The target was a bacterial JAB domain-containing protein. The binder, a nanobody, was modelled against a site formed by a helix and the loop after it, the N-terminus, and a stretch of loop and strand near the C-terminus. Nothing here was measured: the structures and the effects on binding are a prediction model's presumably sensible estimates.

Target sequence: MEGLVFRRANDTRVKVDTLALEQMIAFRQVTARHPEGGGVLLGRFLVDCDDVVVDEVTVPMPGDRQRRLAFYRSRMPHQRIIDIRWRESQGTCQYLGEWHTHPESRPTPSCVDLTDWRRRLREDHFASRSILFLIVGIHEVRGWEGFRHSLEIHSLRQG

Starting nanobody: DVQLVESGGGLVQAGGSLRLSCAASGFALSSYVQYWGRQAPGKGREWVSGITLNGGFTAYASSVKGRFTISRDNAKNTLYLQMNNLKPEDTALYYCARHEYRGGKLTDYWGQGTQVTVSS

Here is the predicted structure of the unmutated complex.
């Protein structure tokens, strides 16, 4: 299966590992009753450039709420995975952002999504200056980058 | 050629069991995410169950959870759906599907399906 690559505003890349991509698209809302999936993005910044690699994702877990048009992840089960991977990687595998699914062909964030994303940028603790947001649609995966300082959210380009 | 061929459907009484098979050719099941879907007469397609690349994660629609089990045999390149405690509302054409990500697009490959009819 082909890998997923995005370009950031500064022309650096976001590379999504094939296994991470496979795990997210397993939750594609391919029929009318398919519940929304979601989780966190984990990975690293490359040492010699500003490229980002999404190595892993979490997926829906017990305690998460999955609705047709909404996904509410439980904080503690996902945080536990973040902490474990951080420790096992000796600090190189870190929180990069969030992902969820939409039942549309080419996904666009909802007002609820944008409100949630801006809340995370204001309130969550993370080392980087930005957070990645991915939405898995039926026919496309689209990405955005939100910036802590400005609260701006910019779409990522494929490529 | 990529092909998915479903079998194992038939007529069964309510409360009974069936095991559906999906034989894959032209690709290795271990390299893709697969799912089962169904379509009842006059209704839209309904996602039933999915399984990840390594088989480590399975998911089920709420209407079948606890009754249906998805599994995969990589050596036989075959996907399975074990259906227990069948109900009349499970009557449908059952098909397996595989997605592909290529050129920035997700597409689906579908089998022809196998009919399951559950009598009361």
């Amino acid at each position: 299966m082909e890998g997923l690559v995005f370009r950031r505003a500064n022309d650096t890349r976001v590379k999504v590992d094939t296994l991470a991509l496979e795990q997210m698209i397993a939750f594609r809302q391919v029929t009318a009753r398919h519940p929304e999936g979601g989780g966190v993005l984990l990975g690293r910044f490359l040492v010699d450039c500003d490229d980002v690699v999404v190595d892993e994702v979490t997926v829906p877990m017990p305690g998460d709420r999955q609705r047709r048009l909404a996904f509410y992840r439980s904080r503690m089960p996902h945080q536990r995975i973040i902490d474990i991977r951080w420790r096992e990687s000796q600090g190189t595998c870190q929180y990069l952002g969030e992902w969820h699914t939409h039942p549309e062909s080419r996904p666009t964030p909802s007002c609820v999504d944008l409100t949630d994303w801006r809340r995370r940028l204001r309130e969550d603790h993370f080392a980087s200056r930005s957070i990645l947001f991915l939405i898995v649609g039926i026919h496309e995966v689209r990405g955005w980058e939100g910036f802590r300082h400005s609260l701006e959210i910019h779409s990522l380009r494929q490529g | 050629d990529v092909q998915l061929v479903e079998s194992g459907g038939g007529l069964v009484q309510a409360g009974g069991s069936l095991r559906l098979s999906c034989a894959a050719s032209g690709f290795a099941l271990s390299s893709y995410v697969q799912y089962w879907g169904r379509q009842a007469p006059g209704k839209g397609r309904e996602w039933v169950s999915g399984i990840t690349l390594n088989g480590g994660f399975t998911a089920y629609a709420s209407s079948v959870k606890g009754r249906f089990t998805i599994s995969r045999d990589n050596a036989k390149n075959t996907l399975y759906l074990q259906m227990n405690n069948l109900k009349p509302e499970d009557t449908a054409l059952y098909y397996c599907a595989r997605h592909e990500y290529r050129g920035g697009k997700l597409t689906d490959y579908w089998g022809q399906g196998t009919q399951v009819t559950v009598s009361s």

Numbering runs sequentially along each chain and follows no antibody scheme. In this first template, CDR1 and CDR2 lay against the target helix between Leu19 and Phe27, while CDR3 reached from the target's N-terminus across Ile25 and Arg28 to Ile138, His139 and Glu140.

The first variant was Phe57→Thr in CDR2, where the phenylalanine rested against the target's Phe27. It was predicted to impair binding. The nanobody could no longer be placed reliably, perhaps because a small polar side chain was a poor partner for that aromatic ring.

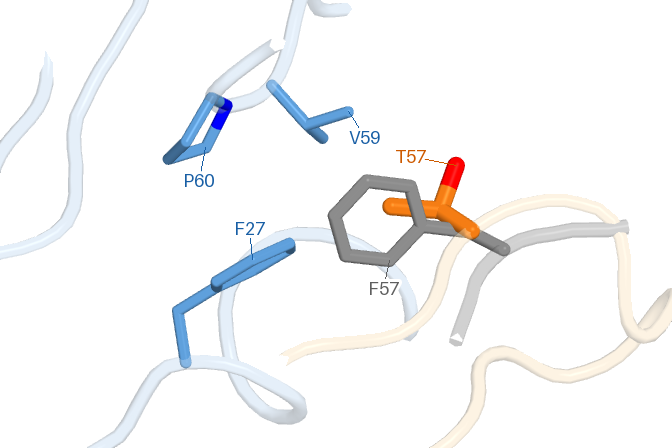
Phe57→Thr beside target Phe27, Val59 and Pro60, with the old side chain in gray, the new one in orange and target residues in blue. Here and below, any dashes link polar atoms that lie close in one sampled model; the text goes by what most predictions agree on, which may be fewer bonds.

Leu106→Tyr changed a CDR3 leucine that sat among the target's Ile25, Arg28, Ile138 and His139 and shared a backbone hydrogen bond with His139. This variant underperformed in silico and had no well-defined binding mode. Tyrosine may have been too long and rigid for the space.

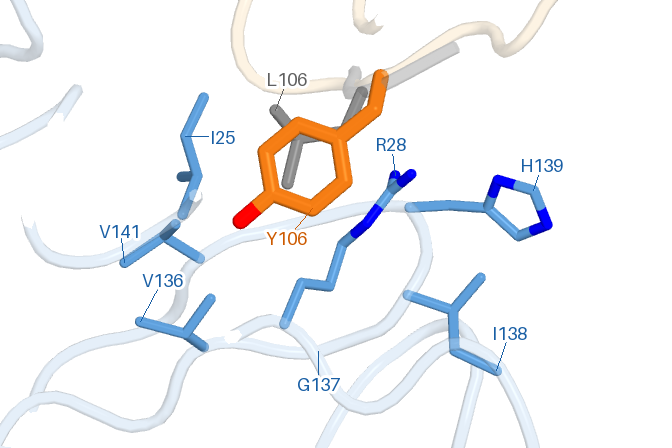
Leu106→Tyr among target Ile25, Arg28, Ile138 and His139.

In CDR1, Val33→His replaced a residue that touched Glu22 and Ala26 on the target helix and hydrogen-bonded to Glu22 through its backbone. It came out behind in the prediction. The geometry was uncertain, but a larger, polar ring could plausibly have crowded the helix.

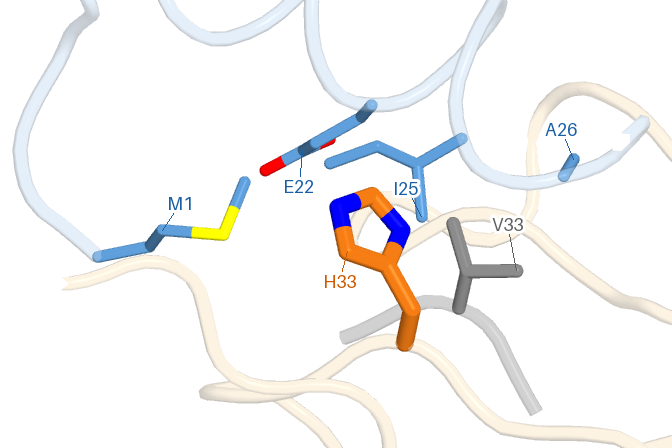
Val33→His with target Met1, Glu22, Ile25 and Ala26.

Asp108→Phe exchanged the CDR3 aspartate that formed a salt bridge with target Arg28. The mutation was predicted to diminish binding, and no convincing complex emerged. Loss of the charge pair was the simplest explanation.

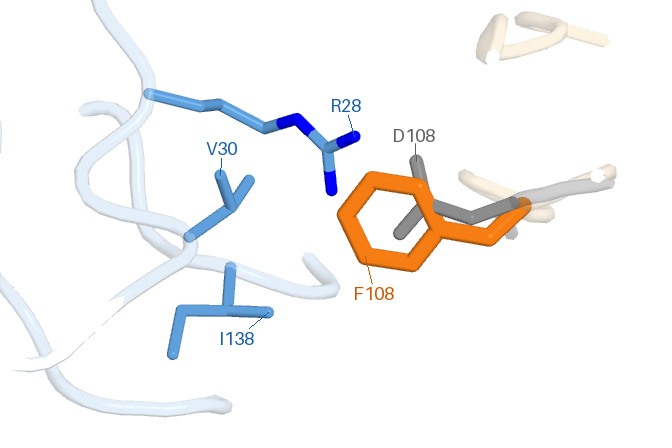
Asp108→Phe laid onto the template's pose, with target Arg28, Val30 and Ile138.

His99→Leu altered a CDR3 histidine that contacted the target's Met1 and Ile25 and hydrogen-bonded to Glu22. It came out far ahead in the prediction and became the template. Leu99 lay against target Ile25 and Arg28, suggesting that this spot suited an aliphatic side chain better than a polar ring.

The surrounding contacts shifted too. The binder's Val33 reached Ile25 but lost its backbone bond to Glu22, Tyr35 gained a hydrogen bond to Arg28, and framework Trp47 traded the target's Val30 and Thr31 for Phe27.

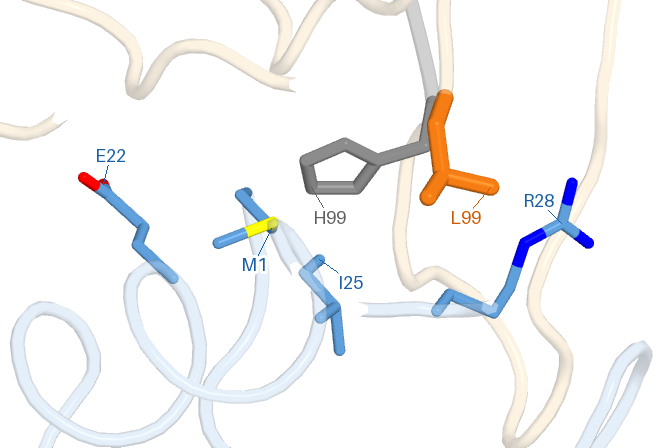
His99→Leu with target Met1, Glu22, Ile25 and Arg28.

On this template, Leu106→Ala shortened the side chain lodged among target Ile25, Arg28, Ile138 and His139. It was predicted to impair binding severely, and the nanobody's position became uncertain. Alanine could in principle still make the backbone bond to His139, so the missing hydrophobic bulk was the likelier cause.

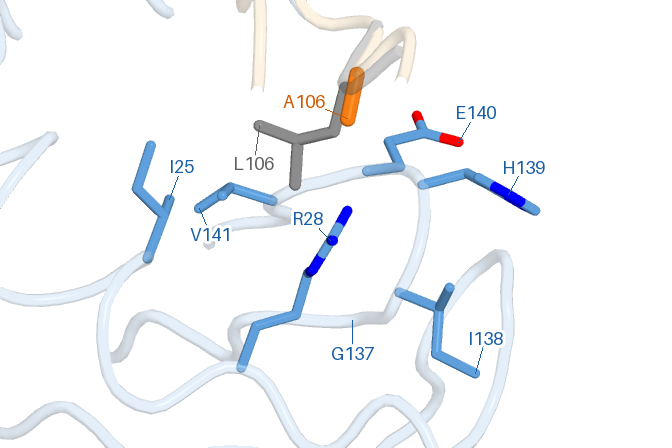
Leu106→Ala near target Ile25, Arg28 and Gly137 through Val141.

Gly103→Lys added a side chain to a CDR3 residue whose backbone hydrogen-bonded to target Glu2. Predicted binding was essentially unchanged, and the template kept its glycine. The backbone bond survived, and the binder's Trp47 gained one to the backbone of target Ala26, but the lysine formed no salt bridge with Glu2.

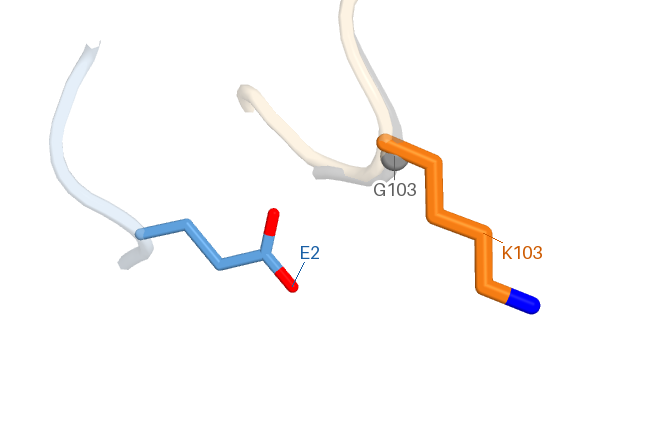
Gly103→Lys beside target Glu2.

Tyr101→Phe removed the hydroxyl from a CDR3 ring that lay against the target's Met1, Glu2, Gly3, Leu4 and Leu21. The tyrosine also hydrogen-bonded to Gln158 and, backbone to backbone, to Glu2. The variant came out about level and was not kept. Both bonds and the Gly3 contact disappeared, while the binder's Lys105 met Glu140 and its Trp47 left Gln29. The ring held its other contacts, which probably mattered more.

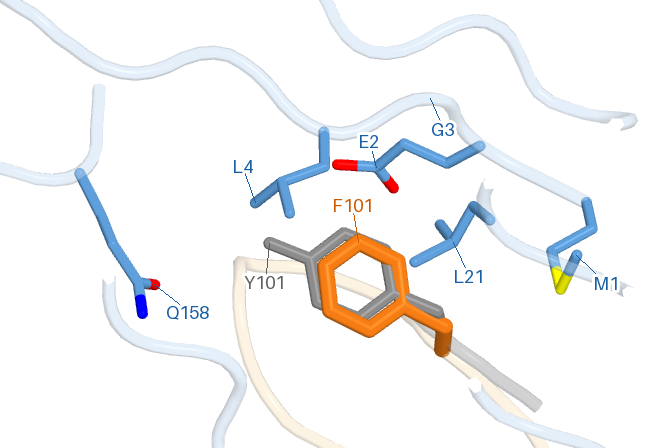
Tyr101→Phe with target Met1 through Leu4, Leu21 and Gln158.

Next door, Arg102→Lys changed a residue that leaned on target Glu2. It made no appreciable difference in silico, so arginine stayed. Lysine preserved the charge and the contact, implying no special need for the guanidinium group.

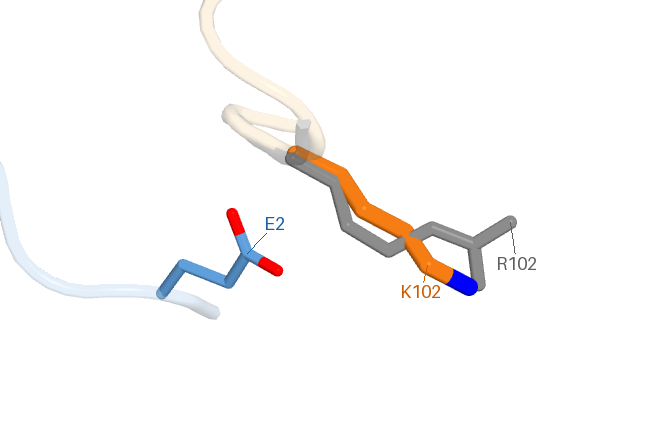
Arg102→Lys next to target Glu2.

Leu106→Glu put an acid in place of the leucine surrounded by target Ile25, Arg28, Ile138 and His139. It fell far behind in the prediction and yielded no trustworthy arrangement of the two chains. Even with Arg28 nearby, burying a carboxylate between isoleucines was probably too costly.

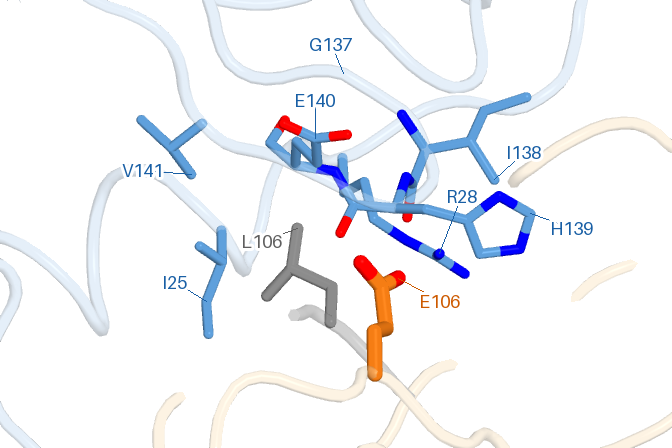
Leu106→Glu laid onto the template's pose, with target Ile25, Arg28, Ile138 and His139.

Asp108→Phe was then tried in the Leu99 template, where the aspartate still paired with target Arg28. It underperformed by a wide margin in silico. With no dependable model of the complex, new contacts could not be assigned, but an aromatic ring apparently could not replace the salt bridge in either background.

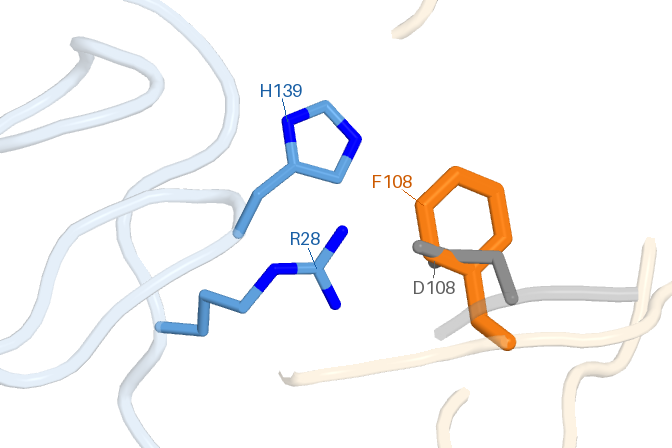
Asp108→Phe with target Arg28 and His139.

In CDR2, Leu53→Ser replaced a leucine that rested on target Glu22. The mutation was predicted to improve binding and joined Leu99 in the template. Ser53 hydrogen-bonded to Glu22 through both backbone and side chain, and likely suited the carboxylate better than a hydrocarbon had. Elsewhere, the binder's Val33 reached Met1, and its Trp47 left Gln29 to contact Ala26 and bond to that residue's backbone.

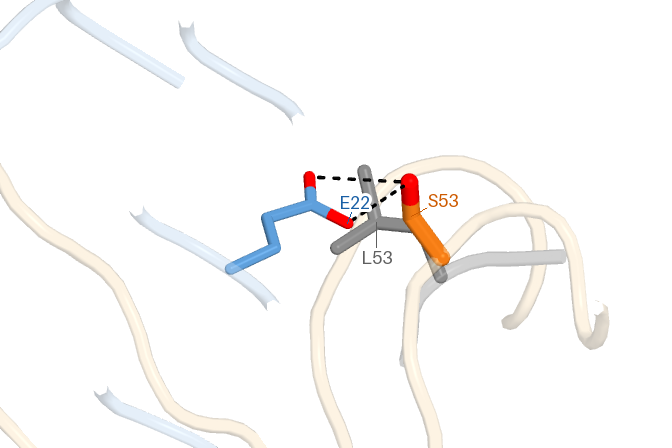
Leu53→Ser beside target Glu22.

Tyr35→Leu changed the CDR1 tyrosine that hydrogen-bonded to target Arg28. This variant outperformed the template in silico and replaced it. Leu35 gave up the hydrogen bond and settled against target Ala26. The binder's Val33 also picked up Ala26, and its Trp47 added Arg28 and Gln29. The smaller, nonpolar side chain may have let this face fit the helix more closely.

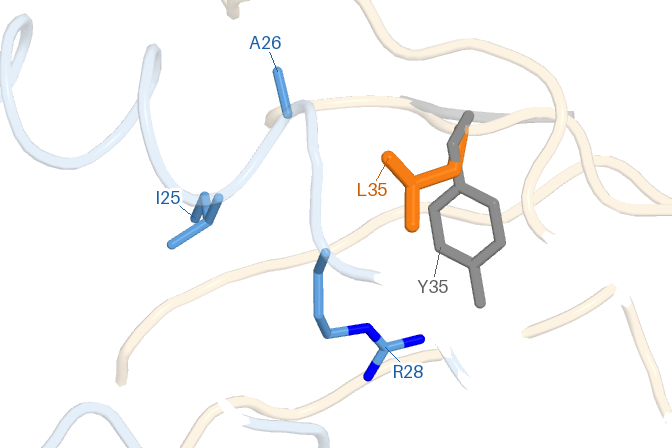
Tyr35→Leu with target Ile25, Ala26 and Arg28.

Phe57→Val took away a CDR2 ring that by then touched the target's Gln23, Ala26, Phe27 and Val59. The prediction hardly moved, and phenylalanine was retained. Valine kept all those partners except Ala26, although the binder's Trp47 lost its packing against Ala26, as did Asp108 against Arg28. Set beside the similarly sized threonine, this hinted that nonpolar character mattered more than aromaticity, but the two were tried in different templates.

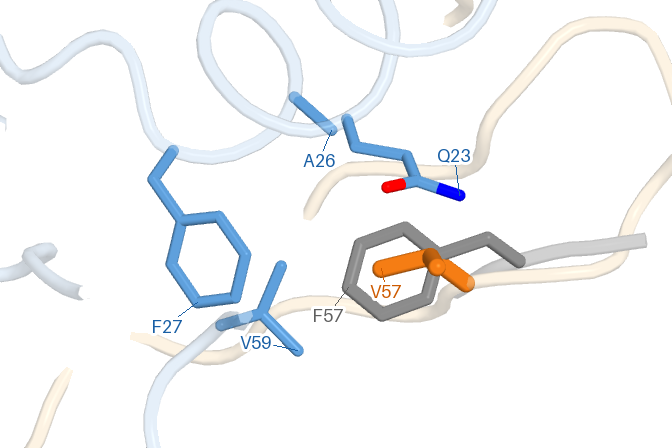
Phe57→Val with target Gln23, Ala26, Phe27 and Val59.

Tyr101→Phe was repeated in the updated template, where the tyrosine still covered the target's N-terminal residues and Leu21 and bonded to Gln158. Predicted binding stayed about the same, and the mutation was not carried forward. This time phenylalanine kept the Gly3 contact and the backbone bond to Glu2. The Gln158 bond was lost, as was the contact between binder Val33 and target Ala26, and the hydroxyl again looked dispensable.

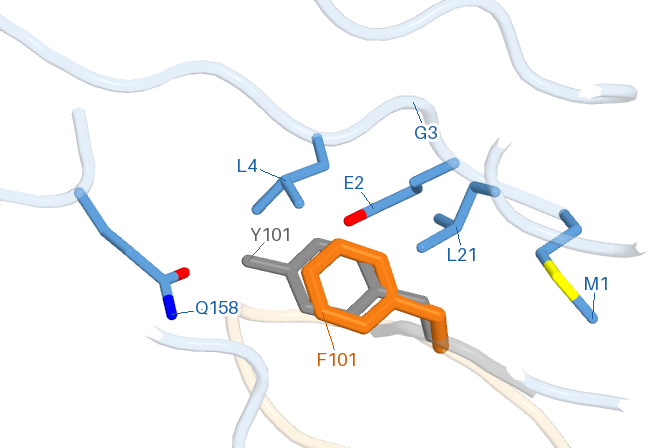
Tyr101→Phe among target Met1, Glu2, Gly3, Leu4, Leu21 and Gln158.

The best design of the series was Tyr35→Leu + Leu53→Ser + His99→Leu. It came out far ahead of the starting nanobody in the prediction, and its interface was modelled with confidence.

Final nanobody: DVQLVESGGGLVQAGGSLRLSCAASGFALSSYVQLWGRQAPGKGREWVSGITSNGGFTAYASSVKGRFTISRDNAKNTLYLQMNNLKPEDTALYYCARLEYRGGKLTDYWGQGTQVTVSS

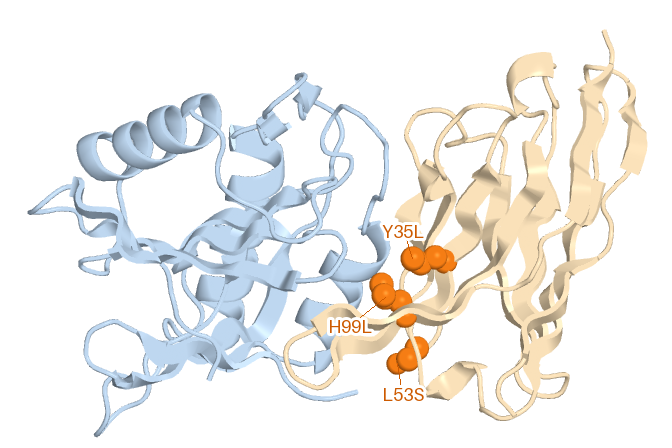
The whole final complex, with the target in pale blue, the binder in pale orange and the side chains that differ from the start as orange spheres.

Overall, the predictions favored a binder that covered the target's Ile25, Ala26 and Phe27 with nonpolar side chains and offered polar partners to the charges on either side. On the nanobody, that meant leucines at 99 and 35, a compact valine at 33 and a leucine at 106 between target Ile25 and Ile138, with framework Trp47 alongside. For the charges, it meant Ser53 hydrogen-bonding to target Glu22 and Asp108 pairing with target Arg28.

Other binder positions were more forgiving. Either tyrosine or phenylalanine at 101 served against the target's N-terminus, valine could stand in for Phe57 in the best design, and lysine at 102 or 103 made little difference. The predictions argued against shrinking, enlarging or charging Leu106, trading Asp108 for a hydrophobic ring, and placing polar residues such as histidine at 33 or 99, or threonine at 57, against the nonpolar face of the helix.